Substitutions in a minibinder against a DUF1876 domain-containing protein

The starting design was a helical minibinder of 93 residues, modelled against the β-strands of a DUF1876 domain-containing protein from Burkholderiales. All structures and binding outcomes here were predicted by computer, not measured.

Target sequence: MATAAEKELWMNLQEREVGDFRIYAGALDAARGGYTAAVEVHRVRGADQPPEVVFSSDRVSGGHRFEAPAAALRHALDIGHQAIRLREAVAS

Starting binder sequence: SEEEEAEEAAEEEALEAPIMRPFREEIEKFELRYQRSVGQMVREVQKAKRKARSPADLRHRAGFILKQFKLLHKKNPELVKLGERVVEYLINN

In silico complex, binder last:
Amino acid sequence: MATAAEKELWMNLQEREVGDFRIYAGALDAARGGYTAAVEVHRVRGADQPPEVVFSSDRVSGGHRFEAPAAALRHALDIGHQAIRLREAVAS
Amino acid sequence: SEEEEAEEAAEEEALEAPIMRPFREEIEKFELRYQRSVGQMVREVQKAKRKARSPADLRHRAGFILKQFKLLHKKNPELVKLGERVVEYLINN
């Protein structure tokens, strides 16, 4: 039977395409239990232009510990969407 | 669970792939839990290789994967350095 320590070394990763942007979300096991959320948003254009990192946070909501990986990932994706909306508002 | 067992098998299989041969002895020096974590990272980078639209896209996709691996293992600098070397190798091969 695998130990709790082996299970605690798991990365939960997702990505979401939103127009010219891609949201990368991560949920990592926290040492004291639960999951912490991370997010990064890149602007992805055609193959002729390098992607641009437009938002990054390694400790979403100040390192809040979520009860499940899905909750952490959902929150990270929500923050990524918010960052895109703010970026688009400024660029207008 | 069946999903966890399938993930563990996929991680072990990823480390046994021929492309990983240069790192096998070094990875085997770590405890199994760390070996499986490296296996997960390798599997995610290989998925990114299939999805990437360009070399620059691959580097950015793999960069996020590596960043998460480094955060997970921040208290183990030898493992972090291994992860950096493995990702750079996979991107270029």

Binder helix 1 lay against target K7 and W10, while helix 3 ran along the hydrophobic target residues L9, M11 and L13. Helix 4 shared that strip and extended across the sheet, placing F64 on target Y24. Salt bridges surrounded this packing, including binder D57 to target R22, binder R61 to target E15, and binder K67 to target E40 and D58. Each step was compared with the incumbent, the best design up to that point.

Step 1. H60E improved predicted affinity over the starting design. On helix 4, the histidine had rested against target H42 and P51. The glutamate formed a salt bridge with target R22, and both hydrogen-bonded to and packed against target Y24 and H42. A carboxylate probably suited this site because it could pair with a positive charge while accepting hydrogen bonds from neighboring side chains. This variant became the incumbent.

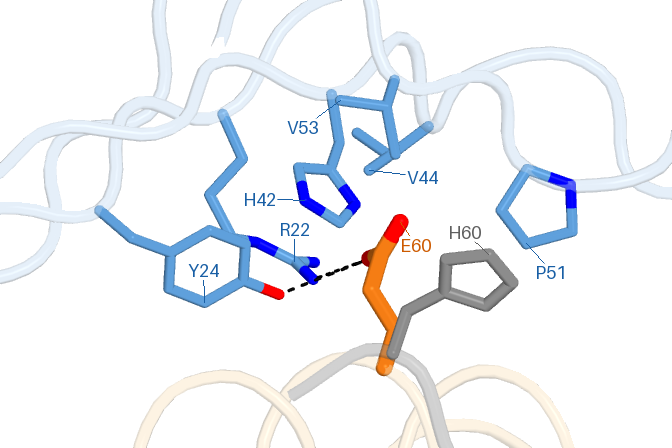
H60E, with the old side chain in gray, the new one in orange, and target residues including R22, Y24 and H42 in blue. The close-ups each come from a single predicted structure, whose polar contacts are dashed; the description keeps to bonds found in a majority of the models.

Step 2. With E7M, the modelled grip on the target neither tightened nor loosened. In the incumbent, this helix 1 glutamate had no consistent partner, whereas methionine lay against target W10. Methionine generally packs well on aromatic rings, but the contact brought no clear gain, and the substitution was not kept.

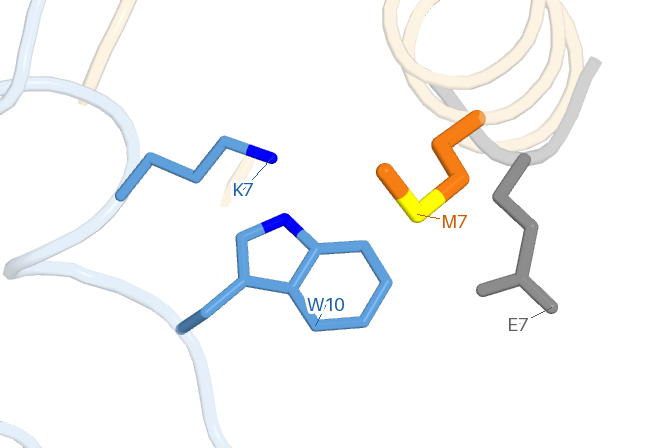
Binder E7M beside target K7 and W10.

Step 3. E60M appeared to compromise predicted binding. Methionine settled against target H42, P51, E52 and V53, giving up the salt bridge to R22 and the hydrogen bonds to Y24 and H42. Nonpolar packing seemed a poor replacement for those polar interactions. The incumbent kept E60.

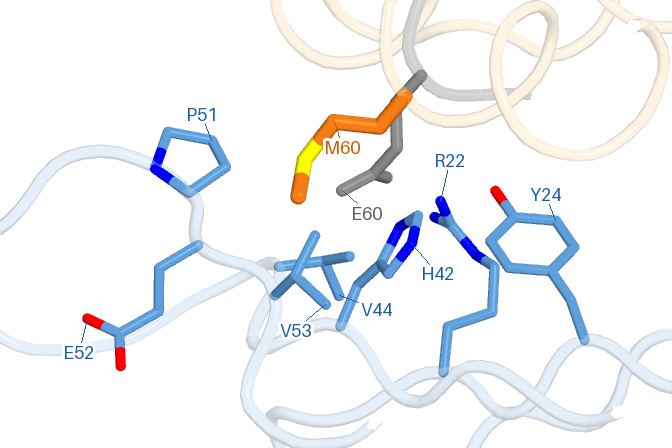
Binder E60M among target R22, Y24, H42, P51 and V53.

Step 4. With D57E, E60W and K67Y together, computed affinity fell far below the incumbent's. The binder adopted a different pose, in which neither position 57 nor 60 paired with target R22. Binder E57 hydrogen-bonded to target Y24 but sat near the like charge of E15, and binder W60 lay across target Y24, A25 and A38 through E40. Binder Y67 met target L28 and the D29 backbone, in place of lysine's salt bridges to E40 and D58. The loss of charge pairs may have unseated helix 4, though no single substitution could be blamed. None was retained.

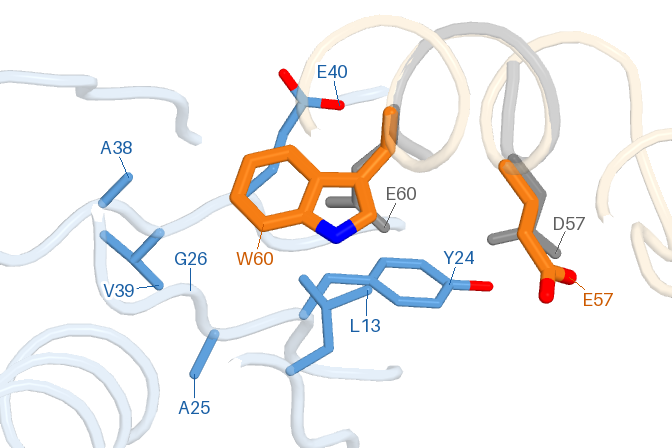
Binder E60W and D57E near target L13, Y24, A38 and E40, with the old binder superimposed on the new pose.

Step 5. K51I left the predicted grip about where it was. The helix 3 lysine had formed a salt bridge with target E15, which isoleucine only grazed. That bridge seemed dispensable, perhaps because binder R61 also paired with target E15. The incumbent stood.

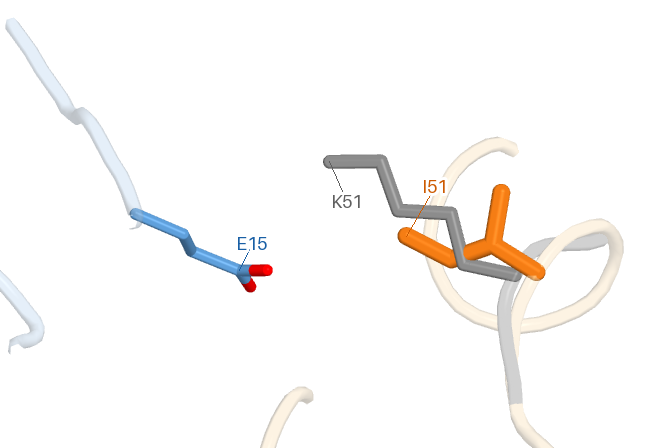
Binder K51I and target E15.

Step 6. The combination of E8I, L32N and R33L appeared neutral for computed binding. Isoleucine removed the salt bridge from binder E8, on helix 1, to target K7. On helix 3, position 32 had no lasting target contact before or after, and leucine at 33 leaned on target E6 and L9 as arginine had. The preserved packing may explain the tolerance. The set was not carried forward.

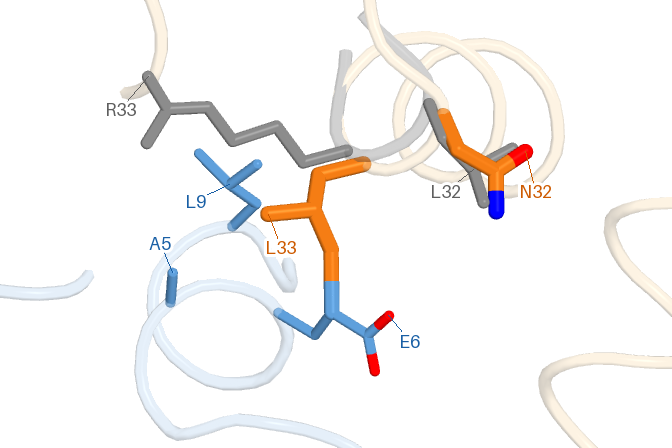
Binder R33L and L32N with target A5, E6 and L9.

Step 7. In silico, the K51H variant's affinity was on par with the incumbent's. Histidine, shorter and usually uncharged, lost the salt bridge to target E15 and found no stable replacement. As with isoleucine, this suggested that the bridge contributed little. Binder K51 stayed.

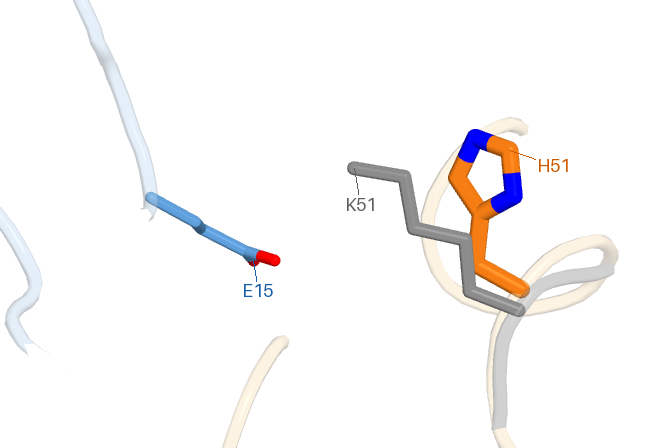
Binder K51H and target E15.

Step 8. Q40N tightened the modelled grip. At this helix 3 position, both amides packed against target W10 and M11 and hydrogen-bonded to the M11 backbone. Elsewhere, binder E7 gained a salt bridge to target K7. The local contacts did not explain the improvement, although a shorter side chain may sacrifice less flexibility to make the same bond. The variant, carrying H60E and Q40N, became the incumbent.

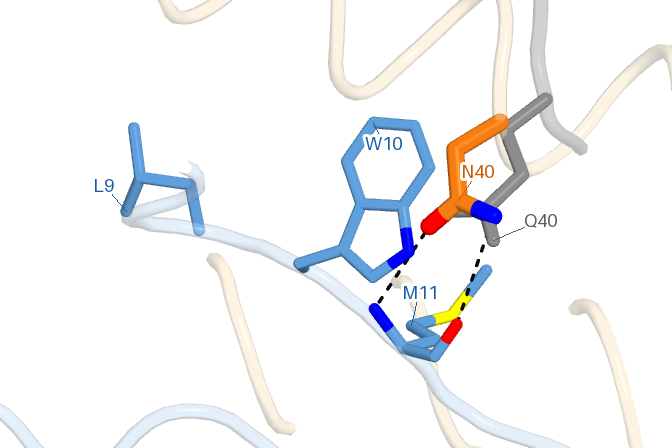
Binder Q40N alongside target L9, W10 and M11.

Step 9. N40M, K67D and H73I together were predicted to compromise binding severely. Methionine stayed against target W10 and M11 but lost the backbone hydrogen bond. On helix 4, aspartate gave up lysine's bonds to target E40, D58 and S56 and put a negative charge beside E40, while isoleucine only brushed target L9, where histidine had packed. Charge repulsion was a plausible cause, but it was not separated from the other losses. The set was dropped.

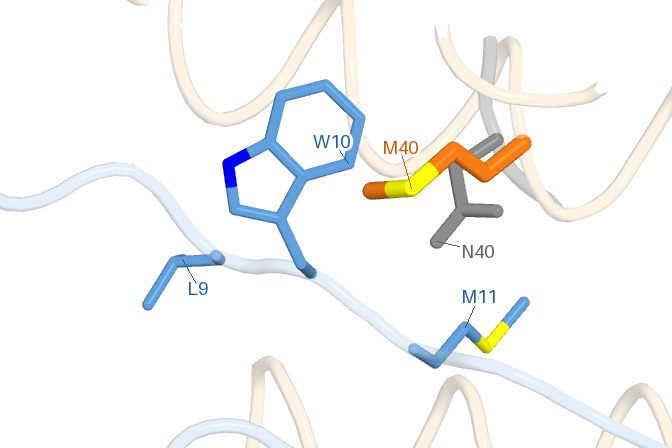
Binder N40M alongside target L9, W10 and M11.

Step 10. With E44K, K51R and E60F, computed affinity declined sharply relative to the incumbent. On helix 3, K44 kept the contact with target L13 and added a hydrogen bond to the M11 backbone, and binder R51 preserved the bridge to target E15. Phenylalanine lay against target H42, P51 and V53 without glutamate's polar bonds. The resemblance to step 3 pointed to position 60, though the other substitutions may have contributed. The incumbent was unchanged.

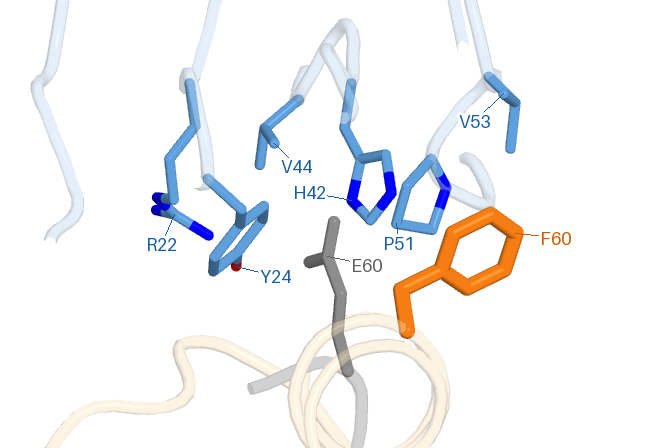
Binder E60F among target R22, Y24, H42, P51 and V53.

Step 11. R33S, F64H and L72M greatly loosened the predicted grip. Serine lost arginine's contacts with target E8 and L9. Histidine touched target Y24 and H42, where phenylalanine had covered Y24, A25 and E40. Position 72, on helix 4, moved from target L9 and W10 to N12 and L13 as the pose shifted. A smaller, more polar ring at 64 may have seated poorly on the sheet, but it was not tested alone. These substitutions were discarded.

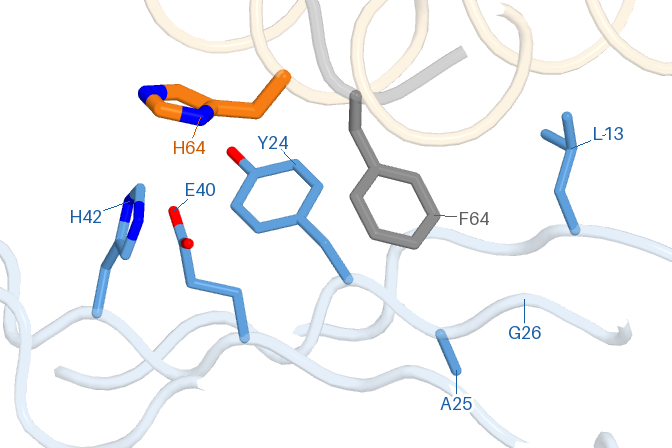
Binder F64H with target Y24, A25, E40 and H42.

Step 12. E8A appeared neutral for predicted binding. In this incumbent, the binder's glutamate only skimmed target A5, and alanine made similarly faint contact with target A2. There was apparently little to gain or lose, and the substitution was not adopted.

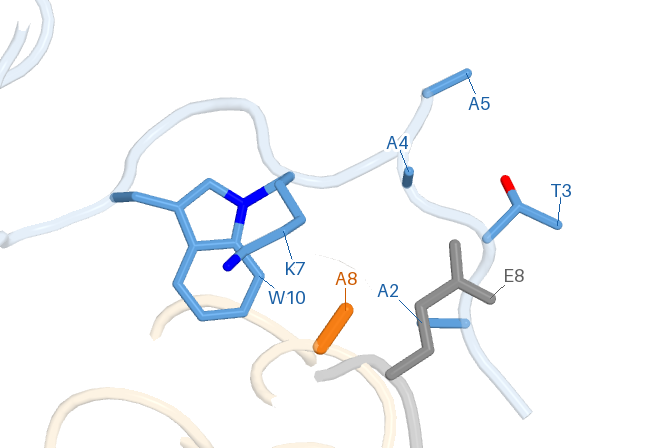
Binder E8A with target A2, A5, K7 and W10.

Step 13. In silico, R33M gave about the same affinity as the incumbent. Methionine maintained the packing on target L9 but lost the salt bridge to target E8, suggesting that this pairing with a loop residue mattered little. Binder R33 remained.

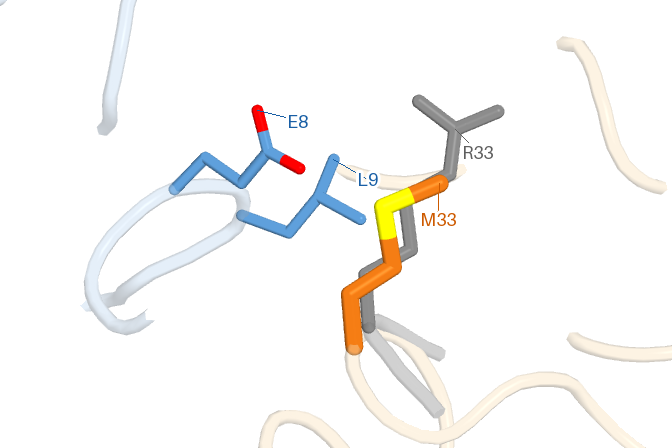
Binder R33M next to target E8 and L9.

Step 14. With E7M, E8A and E11A combined, the modelled grip tightened. Of these helix 1 glutamates, only E11 had packed against target W10; now M7, A8 and A11 all did, at the expense of the bridge from binder E7 to target K7. Binder R36 also reached the tryptophan, while binder L72 left it. A less charged helix face probably suited the broad indole ring. E7M and E8A had each been neutral alone and E11A was never isolated, so the gain could have come from E11A or from the combination. All three entered the incumbent.

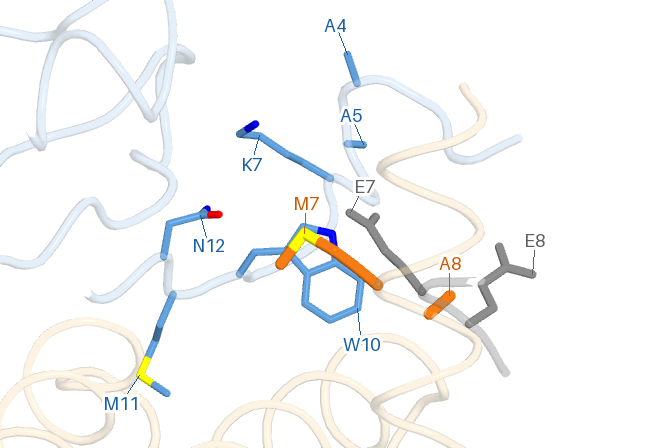
Binder E7M and E8A near target K7, W10 and M11.

Step 15. A11G, E60A and L72D were predicted to weaken binding greatly. Glycine, which also tends to destabilize helices, lost touch with target W10. Alanine at 60 met target P51 instead of R22, Y24 and H42. Aspartate gave up leucine's packing on target L9 and scarcely reached L28 and D29. The pose shifted, and with several sites disturbed at once, the loss could not be apportioned. The variant was set aside.

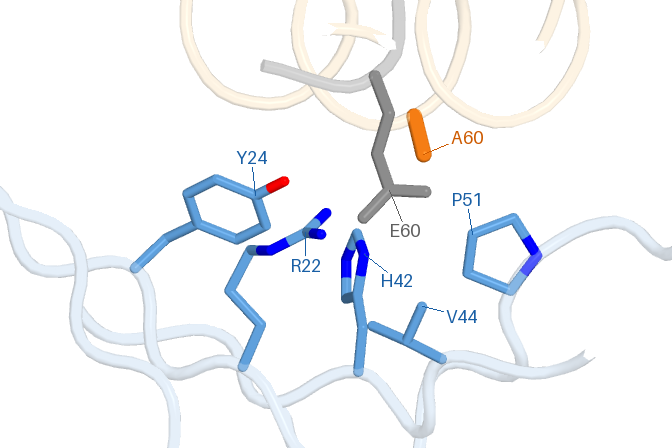
Binder E60A among target R22, Y24, H42 and P51.

Step 16. R33M, applied to the newer incumbent, left computed affinity essentially level. Arginine had packed against target E6 and L9 and formed a salt bridge with E6, whereas methionine rested on target K7. Position 33 again seemed tolerant of a sizable nonpolar side chain, and the incumbent stood.

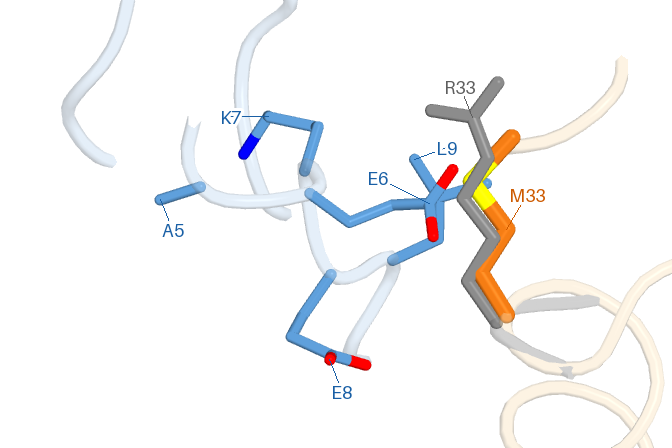
Binder R33M next to target E6, K7 and L9.

The best design overall came from step 14. It carried E7M, E8A, E11A, Q40N and H60E, and was predicted to bind far better than the start, with a confidently modelled interface.

Final binder sequence: SEEEEAMAAAAEEALEAPIMRPFREEIEKFELRYQRSVGNMVREVQKAKRKARSPADLRERAGFILKQFKLLHKKNPELVKLGERVVEYLINN

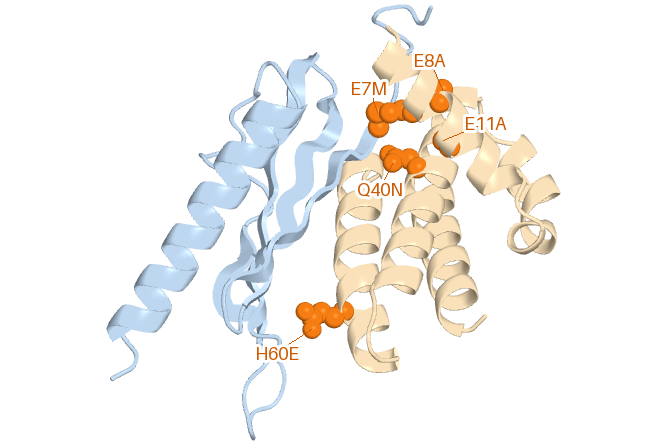
The final complex, with the target in pale blue, the binder in pale orange, and side chains that differ from the start as orange spheres.

Against this target, the predictions favored glutamate at binder position 60, facing target R22, Y24 and H42; asparagine at 40, reaching the target M11 backbone; and a nonpolar face at 7, 8 and 11 against target W10. The best design also retained an aromatic F64 on the sheet, a positive K67 beside target E40 and D58, and a hydrophobic L72 on target L9, although support for these came only from combined substitutions. Binder positions 33 and 51 tolerated the loss of their salt bridges. The predictions argued against nonpolar residues at binder position 60 and, less directly, against acidic residues at 67 or 72, a smaller polar ring at 64, and glycine at 11.